# Designing a minibinder against a Legionellaceae response regulatory domain

The target is a response regulatory domain-containing protein from Legionellaceae.

Target sequence: MRVLIIEDNAFNAFCLSRQLESVIAAVAIDVVSNSQDALSFIGTHVPDLVIIDGELNLIDEFSTHGPQLAAVILQKYPHLPLITWSDSEFMRGAFAKVLIQYNRLVNEYNTWTKTVSPECIQKTCAYYFDESVDEKQAFSHITRSKRQASYHL

Starting binder sequence: MKVTPEALGDTLNVDMDLLEEDPEADPGIRNVPMKFMYSDKSEEGAIVEFEVYAKADGDEIDIFKGLSSNVDLDEDMLGSTKAMIRLVLAENN

Modelled complex:
Amino acid sequence: MRVLIIEDNAFNAFCLSRQLESVIAAVAIDVVSNSQDALSFIGTHVPDLVIIDGELNLIDEFSTHGPQLAAVILQKYPHLPLITWSDSEFMRGAFAKVLIQYNRLVNEYNTWTKTVSPECIQKTCAYYFDESVDEKQAFSHITRSKRQASYHL
Amino acid sequence: MKVTPEALGDTLNVDMDLLEEDPEADPGIRNVPMKFMYSDKSEEGAIVEFEVYAKADGDEIDIFKGLSSNVDLDEDMLGSTKAMIRLVLAENN
């Protein structure tokens, strides 16, 4: 499974990568830090899943926010699974409006917070990809994750 | 624990020390001193370092103190820090 994380804070991207790797066997993660790189990446290789942070800072002083990027992605790729990822109630509200506009349900599977549980991640995968989550609670049985891991961000 | 994400062009090292339980805490509550260190290429020549103190009640993580010389922990970084604490605690169970 290929996941694109759109996040400009390196620490936040690393933390989400670790959470995904703890739940999803053999996940391939790519990270981009702005809207232009996100759209270019998706245009080259469509990921299986996109996760968008709400507050994306612009390098070139554009005022581009996660919800605006989500709208662009959903317009071009209306079937691409897309997860919003924010603890800000204002930003979560802005994302919800975009999801509704593009006929997506607003639910726990596609509106994560930074503290998203392993169970919620597993249920999200089952919701989009028809994997058995109950038997796949084995990611909690994929125990003994080393305290040190390497990522390709 | 040290983790080095290579995709950002600079080395990011996250060092999460093992947690000490506070024997004076309520049953099931753990004090969680965690230290995070990374090099952010947007802050030339700087190593970002912060330390948090948290109480953990199962999966509920409450960060009640943060110490940093060069970073303000915003809402998103605090959320990410809680998630990492929870992951480390789950590894030790």

Every structure and binding outcome here is a computational prediction, and none has been measured.

## The binder's helix and sheet

The first mutant combines F50->Y, D76->L and N92->E, and likely binds far more loosely than the running best, our starting design. No reliable pose emerges. Originally, the binder's F50 rests against target F11, its helix residue D76 forms a salt bridge with target K114, and its N92 has no steady partner. Leucine cannot make that bridge, and tyrosine adds a hydroxyl to a greasy contact. Either could be costly.

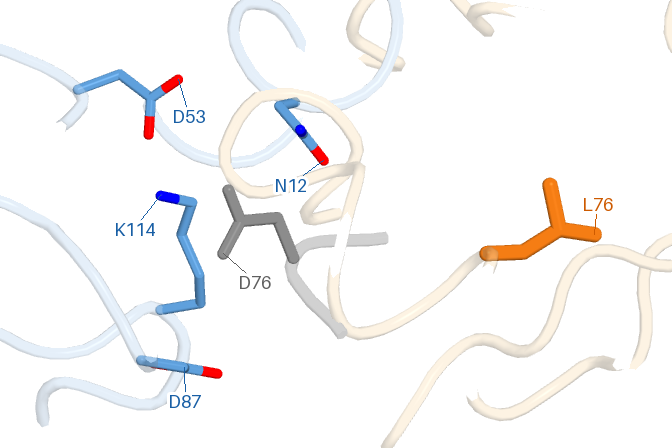
D76->L laid onto the earlier pose near target N12, D53, D87 and K114, with the old side chain gray, the new one orange and target residues blue. Here and below, any dashes link polar atoms that lie close in one sampled model; some don't hold up in repeat predictions, and the text doesn't count them.

For the binder carrying P5->Q, L12->N and M84->S, predicted association is strongly disfavored relative to the running best. All three original residues lie against one target helix: P5 on F14, L12 on A10 and F14, and M84 on C15 and R18. Making them polar plausibly strips away hydrophobic cover, though the mutant has no convincing pose to inspect.

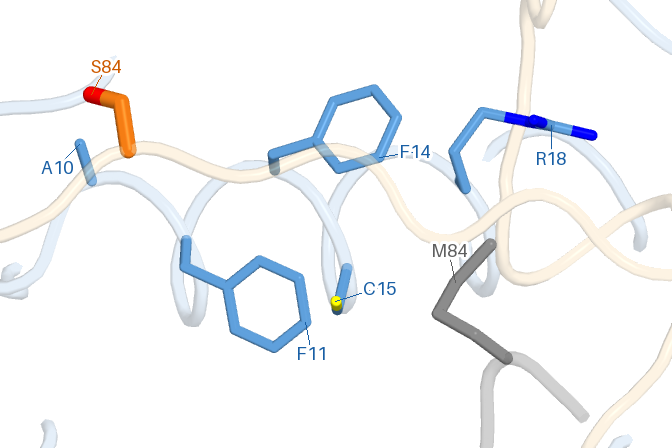
M84->S laid onto the earlier pose beside target F14, C15 and R18.

Let's talk about E6->V, E75->Y and R86->Q. Together they hurt predicted binding. The binder's R86 hydrogen-bonds to the backbone of target T115, in a loop that the shorter glutamine only grazes. Position 6 has no steady contact either way, and position 75 loses a faint brush with the target. The pose also shifts, so the missing hydrogen bond is just one possible cause.

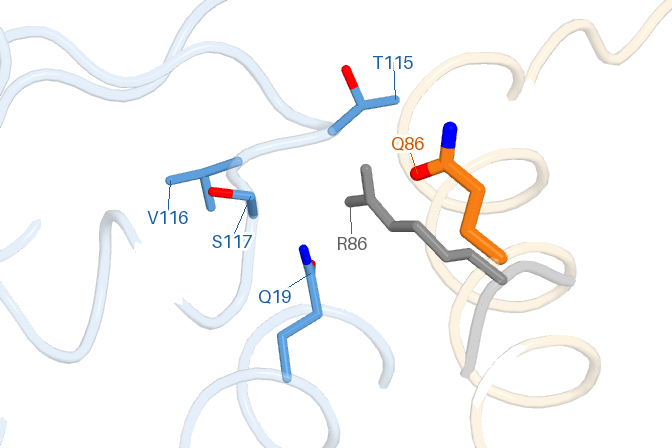
R86->Q near target T115, V116 and S117.

The combination Y53->D, D76->S and S80->H greatly weakens modelled binding and leaves no dependable pose. The binder's Y53 has no steady contact, while replacing its D76 removes the charge that pairs with target K114. Its S80 nestles among target F11, N12 and C15, hydrogen-bonding to N12. A histidine ring may be too big for that space.

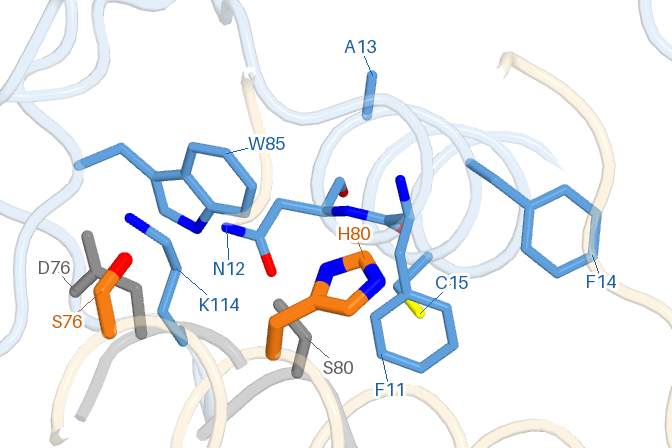
D76->S and S80->H laid onto the earlier pose near target F11, N12, C15 and K114.

Versus the running best, the mutant with M84->E, R86->Y and N92->H is predicted to bind far worse. It cannot be placed with confidence. Glutamate puts a charge where the binder's methionine covers target C15 and R18, and tyrosine removes the arginine that reaches target T115. Those seem likelier causes than binder position 92, which starts without a steady contact.

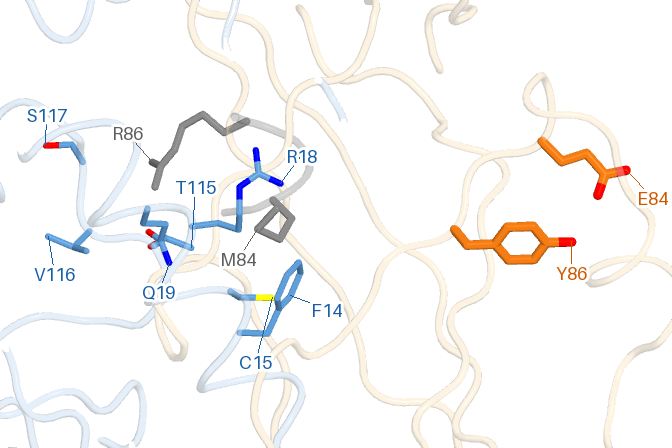
M84->E and R86->Y laid onto the earlier pose near target C15, R18 and T115.

## Around the target's F11 and F14

With P5->Y, D15->E and Y38->F, the binder is likely on par with the running best. In a shifted pose, the new Y5 only skims target F14, where proline sat against it. Binder position 38 trades a glancing contact with target F11 for packing on A10, and position 15 stays uninvolved. A small loss and a small gain may cancel. We keep the starting design.

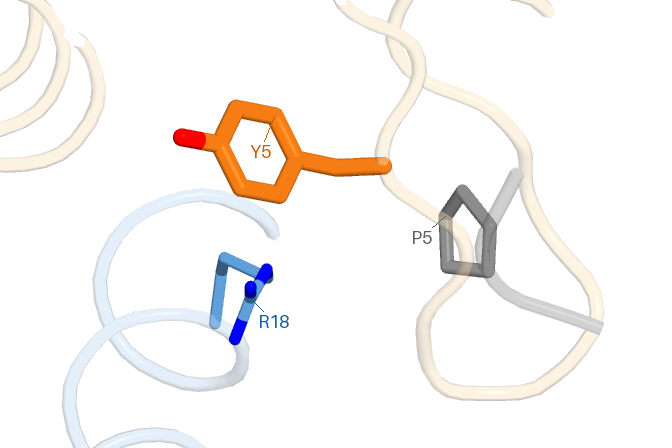
P5->Y near target R18, with the old binder laid onto the new pose.

For the mutant carrying E6->K, P33->L and Y53->F, computed association is favored over the running best, and we carry all three forward. None of these strand positions holds a steady target contact, before or after, so the effect seems indirect. The binder shifts, bringing its L12 onto target F11, its Y38 onto F14 and its D76 backbone into a hydrogen bond with N12. Meanwhile, binder L12 leaves target A10 and binder V14 leaves F14. The revised packing on the aromatic rings may be what helps.

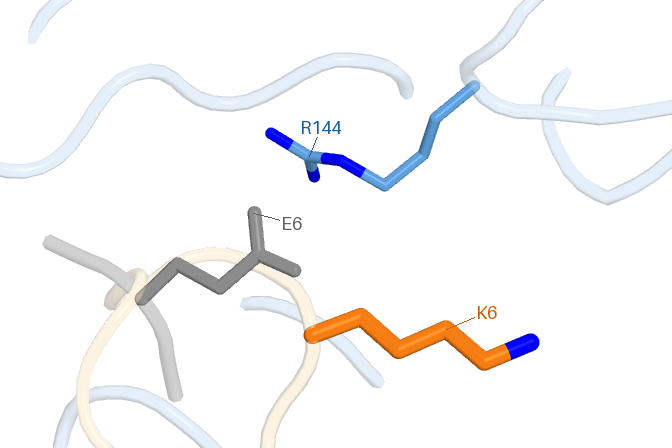
E6->K near target R144, with the old binder laid onto the new pose.

Let's turn to Y38->E, I47->S and S80->H. They badly hurt predicted binding, and no credible pose remains. The binder's Y38 now covers target A10, F11 and F14, a nonpolar patch ill suited to glutamate. Its I47 has no steady target contact. Histidine again displaces the small serine beside target N12, and both mutants containing it fare poorly, although it is never tested alone.

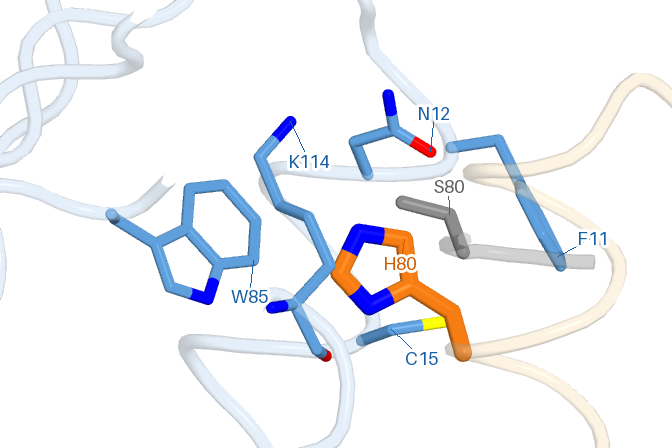
S80->H near target F11, N12 and C15.

The pair Y38->M and D76->S improves predicted binding and joins the running best. Methionine keeps the contacts with target A10 and F11, while the binder's V14 and M16 take up F14 as the pose shifts. Going in, binder D76 no longer bridges to target K114 and sits near the like-charged E55. Serine removes that likely repulsion and keeps the backbone hydrogen bond to target N12, though either replacement could drive the gain. Notice that D76->S also appeared in an earlier, much weaker mutant, so its companions or the pose evidently matter.

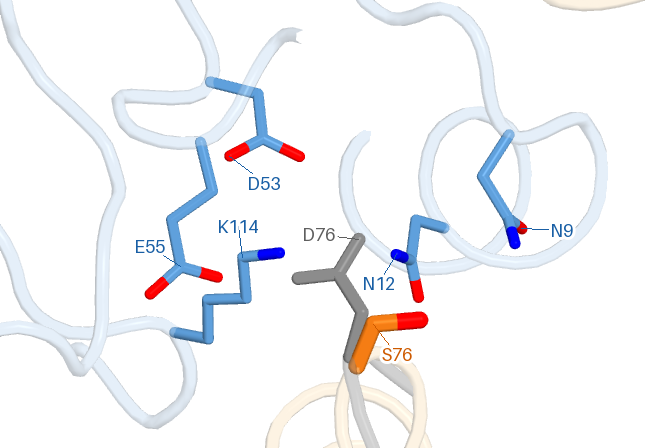
D76->S near target N12, E55 and K114.

## Along the target helix toward R18

Versus the running best, F64->L with M84->I is expected to bind about equally well, and we adopt neither. Binder position 64 makes no steady target contact. At 84, methionine touches target C15, R18 and Q19, while isoleucine touches F14, C15 and R18. Set beside the serine and glutamate mutants, this suggests that hydrophobic character matters more here than exact shape.

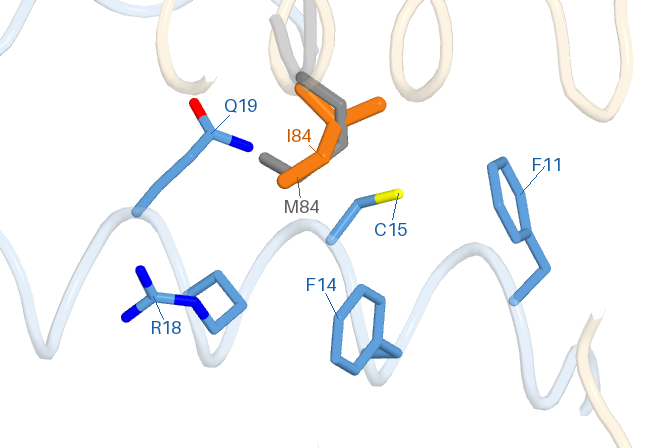
M84->I near target F14, C15, R18 and Q19.

With P5->L, D10->N and S42->T, the binder is likely tighter than the running best, and we keep all three. The binder's P5 and D10 have no steady contacts going in. Now L5 lies across target F14 and R18, and N10 also meets F14, while loop position 42 stays uninvolved. Leucine suits both an aromatic ring and arginine's hydrocarbon stem, and neutral asparagine may be easier to bury than aspartate. The pose shifts too: binder A7 arrives at target F14 as binder L8, V14 and M16 leave it, and L8 gains target S17.

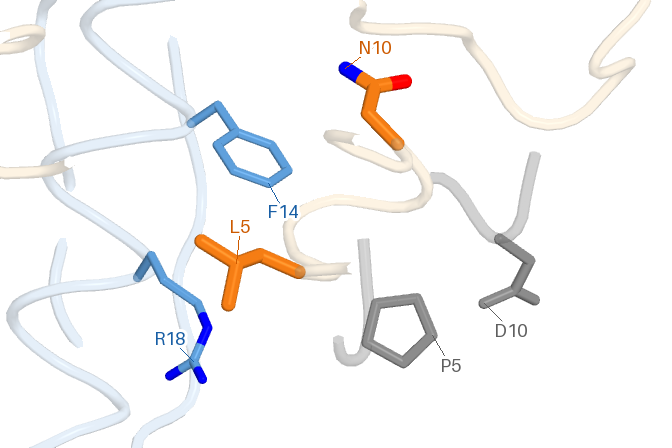
P5->L and D10->N near target F14 and R18, with the old binder laid onto the new pose.

## The interface edge and the scaffold behind it

For the binder carrying R30->Y, D59->E and E60->D, modelled association is disfavored relative to the running best. None of these positions steadily touches the target in either form. Elsewhere, binder S76 gains a hydrogen bond to target N12, and binder R86 takes over from K82 in packing against target T115. These contacts don't explain the decline.

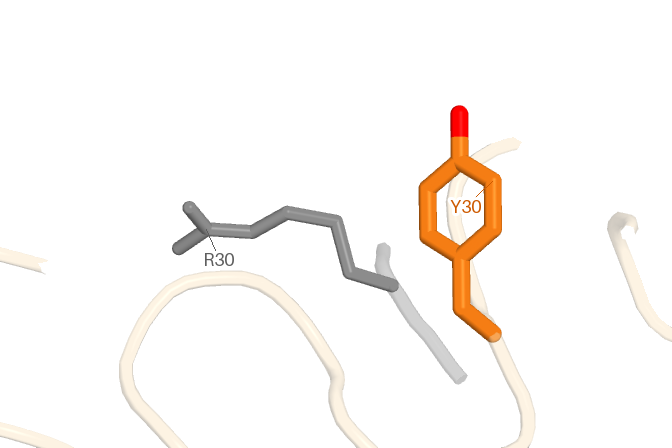
R30->Y, with no target residue close enough to draw.

Let's consider N31->R, V52->I and G66->I. This set hurts predicted binding. All three are strand positions with no steady target contact, old or new, but the pose moves. Binder L5 loses target R18, A7 loses F14, and L8 loses A13. Fresh contacts with target F11 and V116 apparently don't compensate. Larger side chains may disturb how the sheet presents its binding edge.

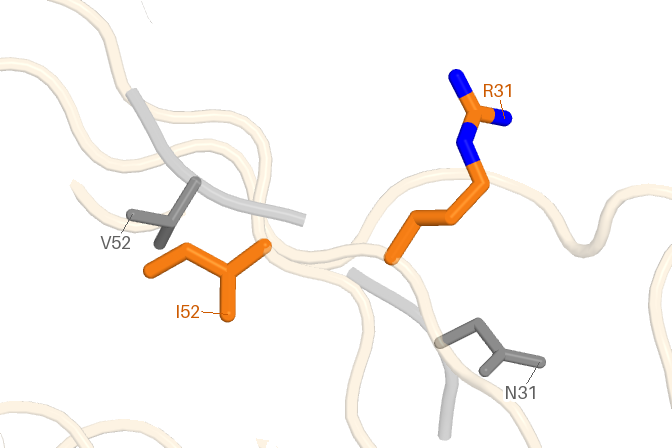
N31->R and V52->I, with the old binder laid onto the new pose and no target residue close enough to draw.

The combination L8->W, M38->W and A83->Q sharply weakens computed binding. In the binder's loop, L8 fits against target A13, S17, I29 and V31. Tryptophan gives up I29 while reaching F14 and forming a backbone hydrogen bond with E21. Binder W38 loses methionine's contact with target F11, and Q83 adds hydrogen bonds to target Q19 and the V116 backbone. Elsewhere, binder L5 slips off target R18, and S80 stops packing on N12. Extra bulk may spoil a close fit that new hydrogen bonds cannot restore.

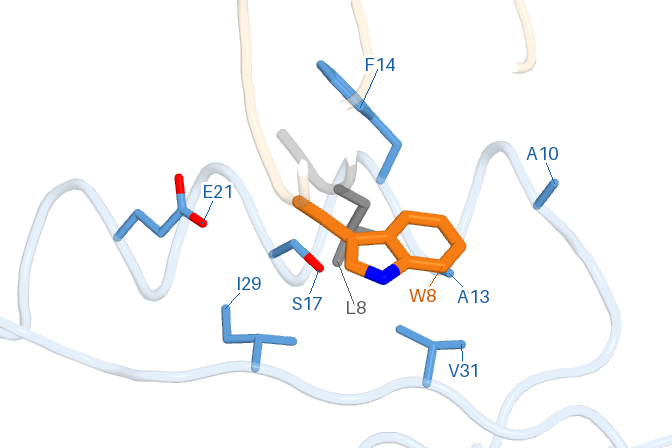
L8->W near target A13, F14, S17, E21, I29 and V31.

Versus the running best, N31->R with D59->E is predicted to bind far worse. Neither binder position has a steady target contact, before or after. The pose shifts, and as in the other N31->R mutant, binder L5, A7 and L8 let go of target R18, F14 and A13, respectively, despite new contacts nearby. That repetition makes the arginine a suspect, but D59->E also appeared in a weaker mutant, and the mechanism remains unclear.

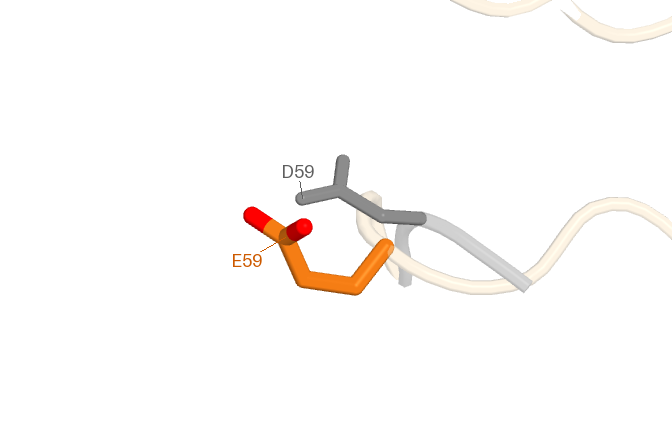
D59->E, with no target residue close enough to draw.

## What the target wants

The best design overall carries P5->L, E6->K, D10->N, P33->L, Y38->M, S42->T, Y53->F and D76->S. It has a confidently modelled interface and is predicted to bind far better than the start.

Final binder sequence: MKVTLKALGNTLNVDMDLLEEDPEADPGIRNVLMKFMMSDKTEEGAIVEFEVFAKADGDEIDIFKGLSSNVDLDESMLGSTKAMIRLVLAENN

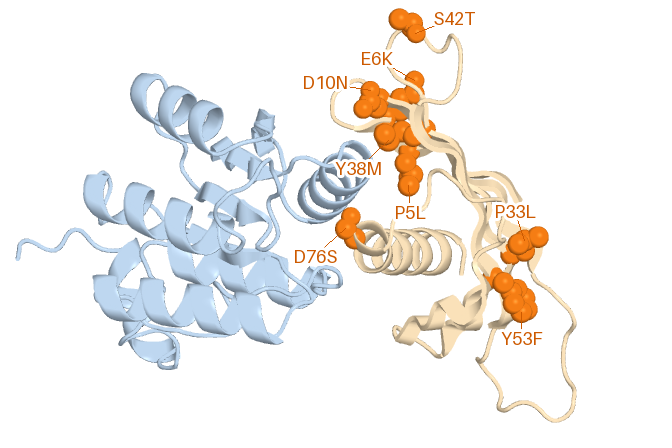
The final complex, with the target pale blue, the binder pale orange and side chains that differ from the start as orange spheres.

The predictions favor largely hydrophobic cover for the target's F11 and F14. Binder L12 and M38 touch both rings. Binder F36, V48, F50 and M77 surround F11, while L5, A7 and neutral N10 meet F14. At the edge, they favor leucine at binder position 8, against target A13, S17, I29 and V31.

Along the binder's helix, they favor small, uncharged residues at 76 and 80, where serines hydrogen-bond to target N12, and methionine or isoleucine at 84, over target C15 and R18. Binder R86 reaches the backbone of target T115, and E91 forms a salt bridge with target R18.

They argue against polar or charged residues at binder positions 12, 38 and 84, histidine at 80, and tryptophan at 8 and 38. Even scaffold replacements such as N31->R and D59->E call for caution. Since every mutant combines replacements, each of these preferences is an inference, but together they point to a snug, largely nonpolar fit around the target's helix.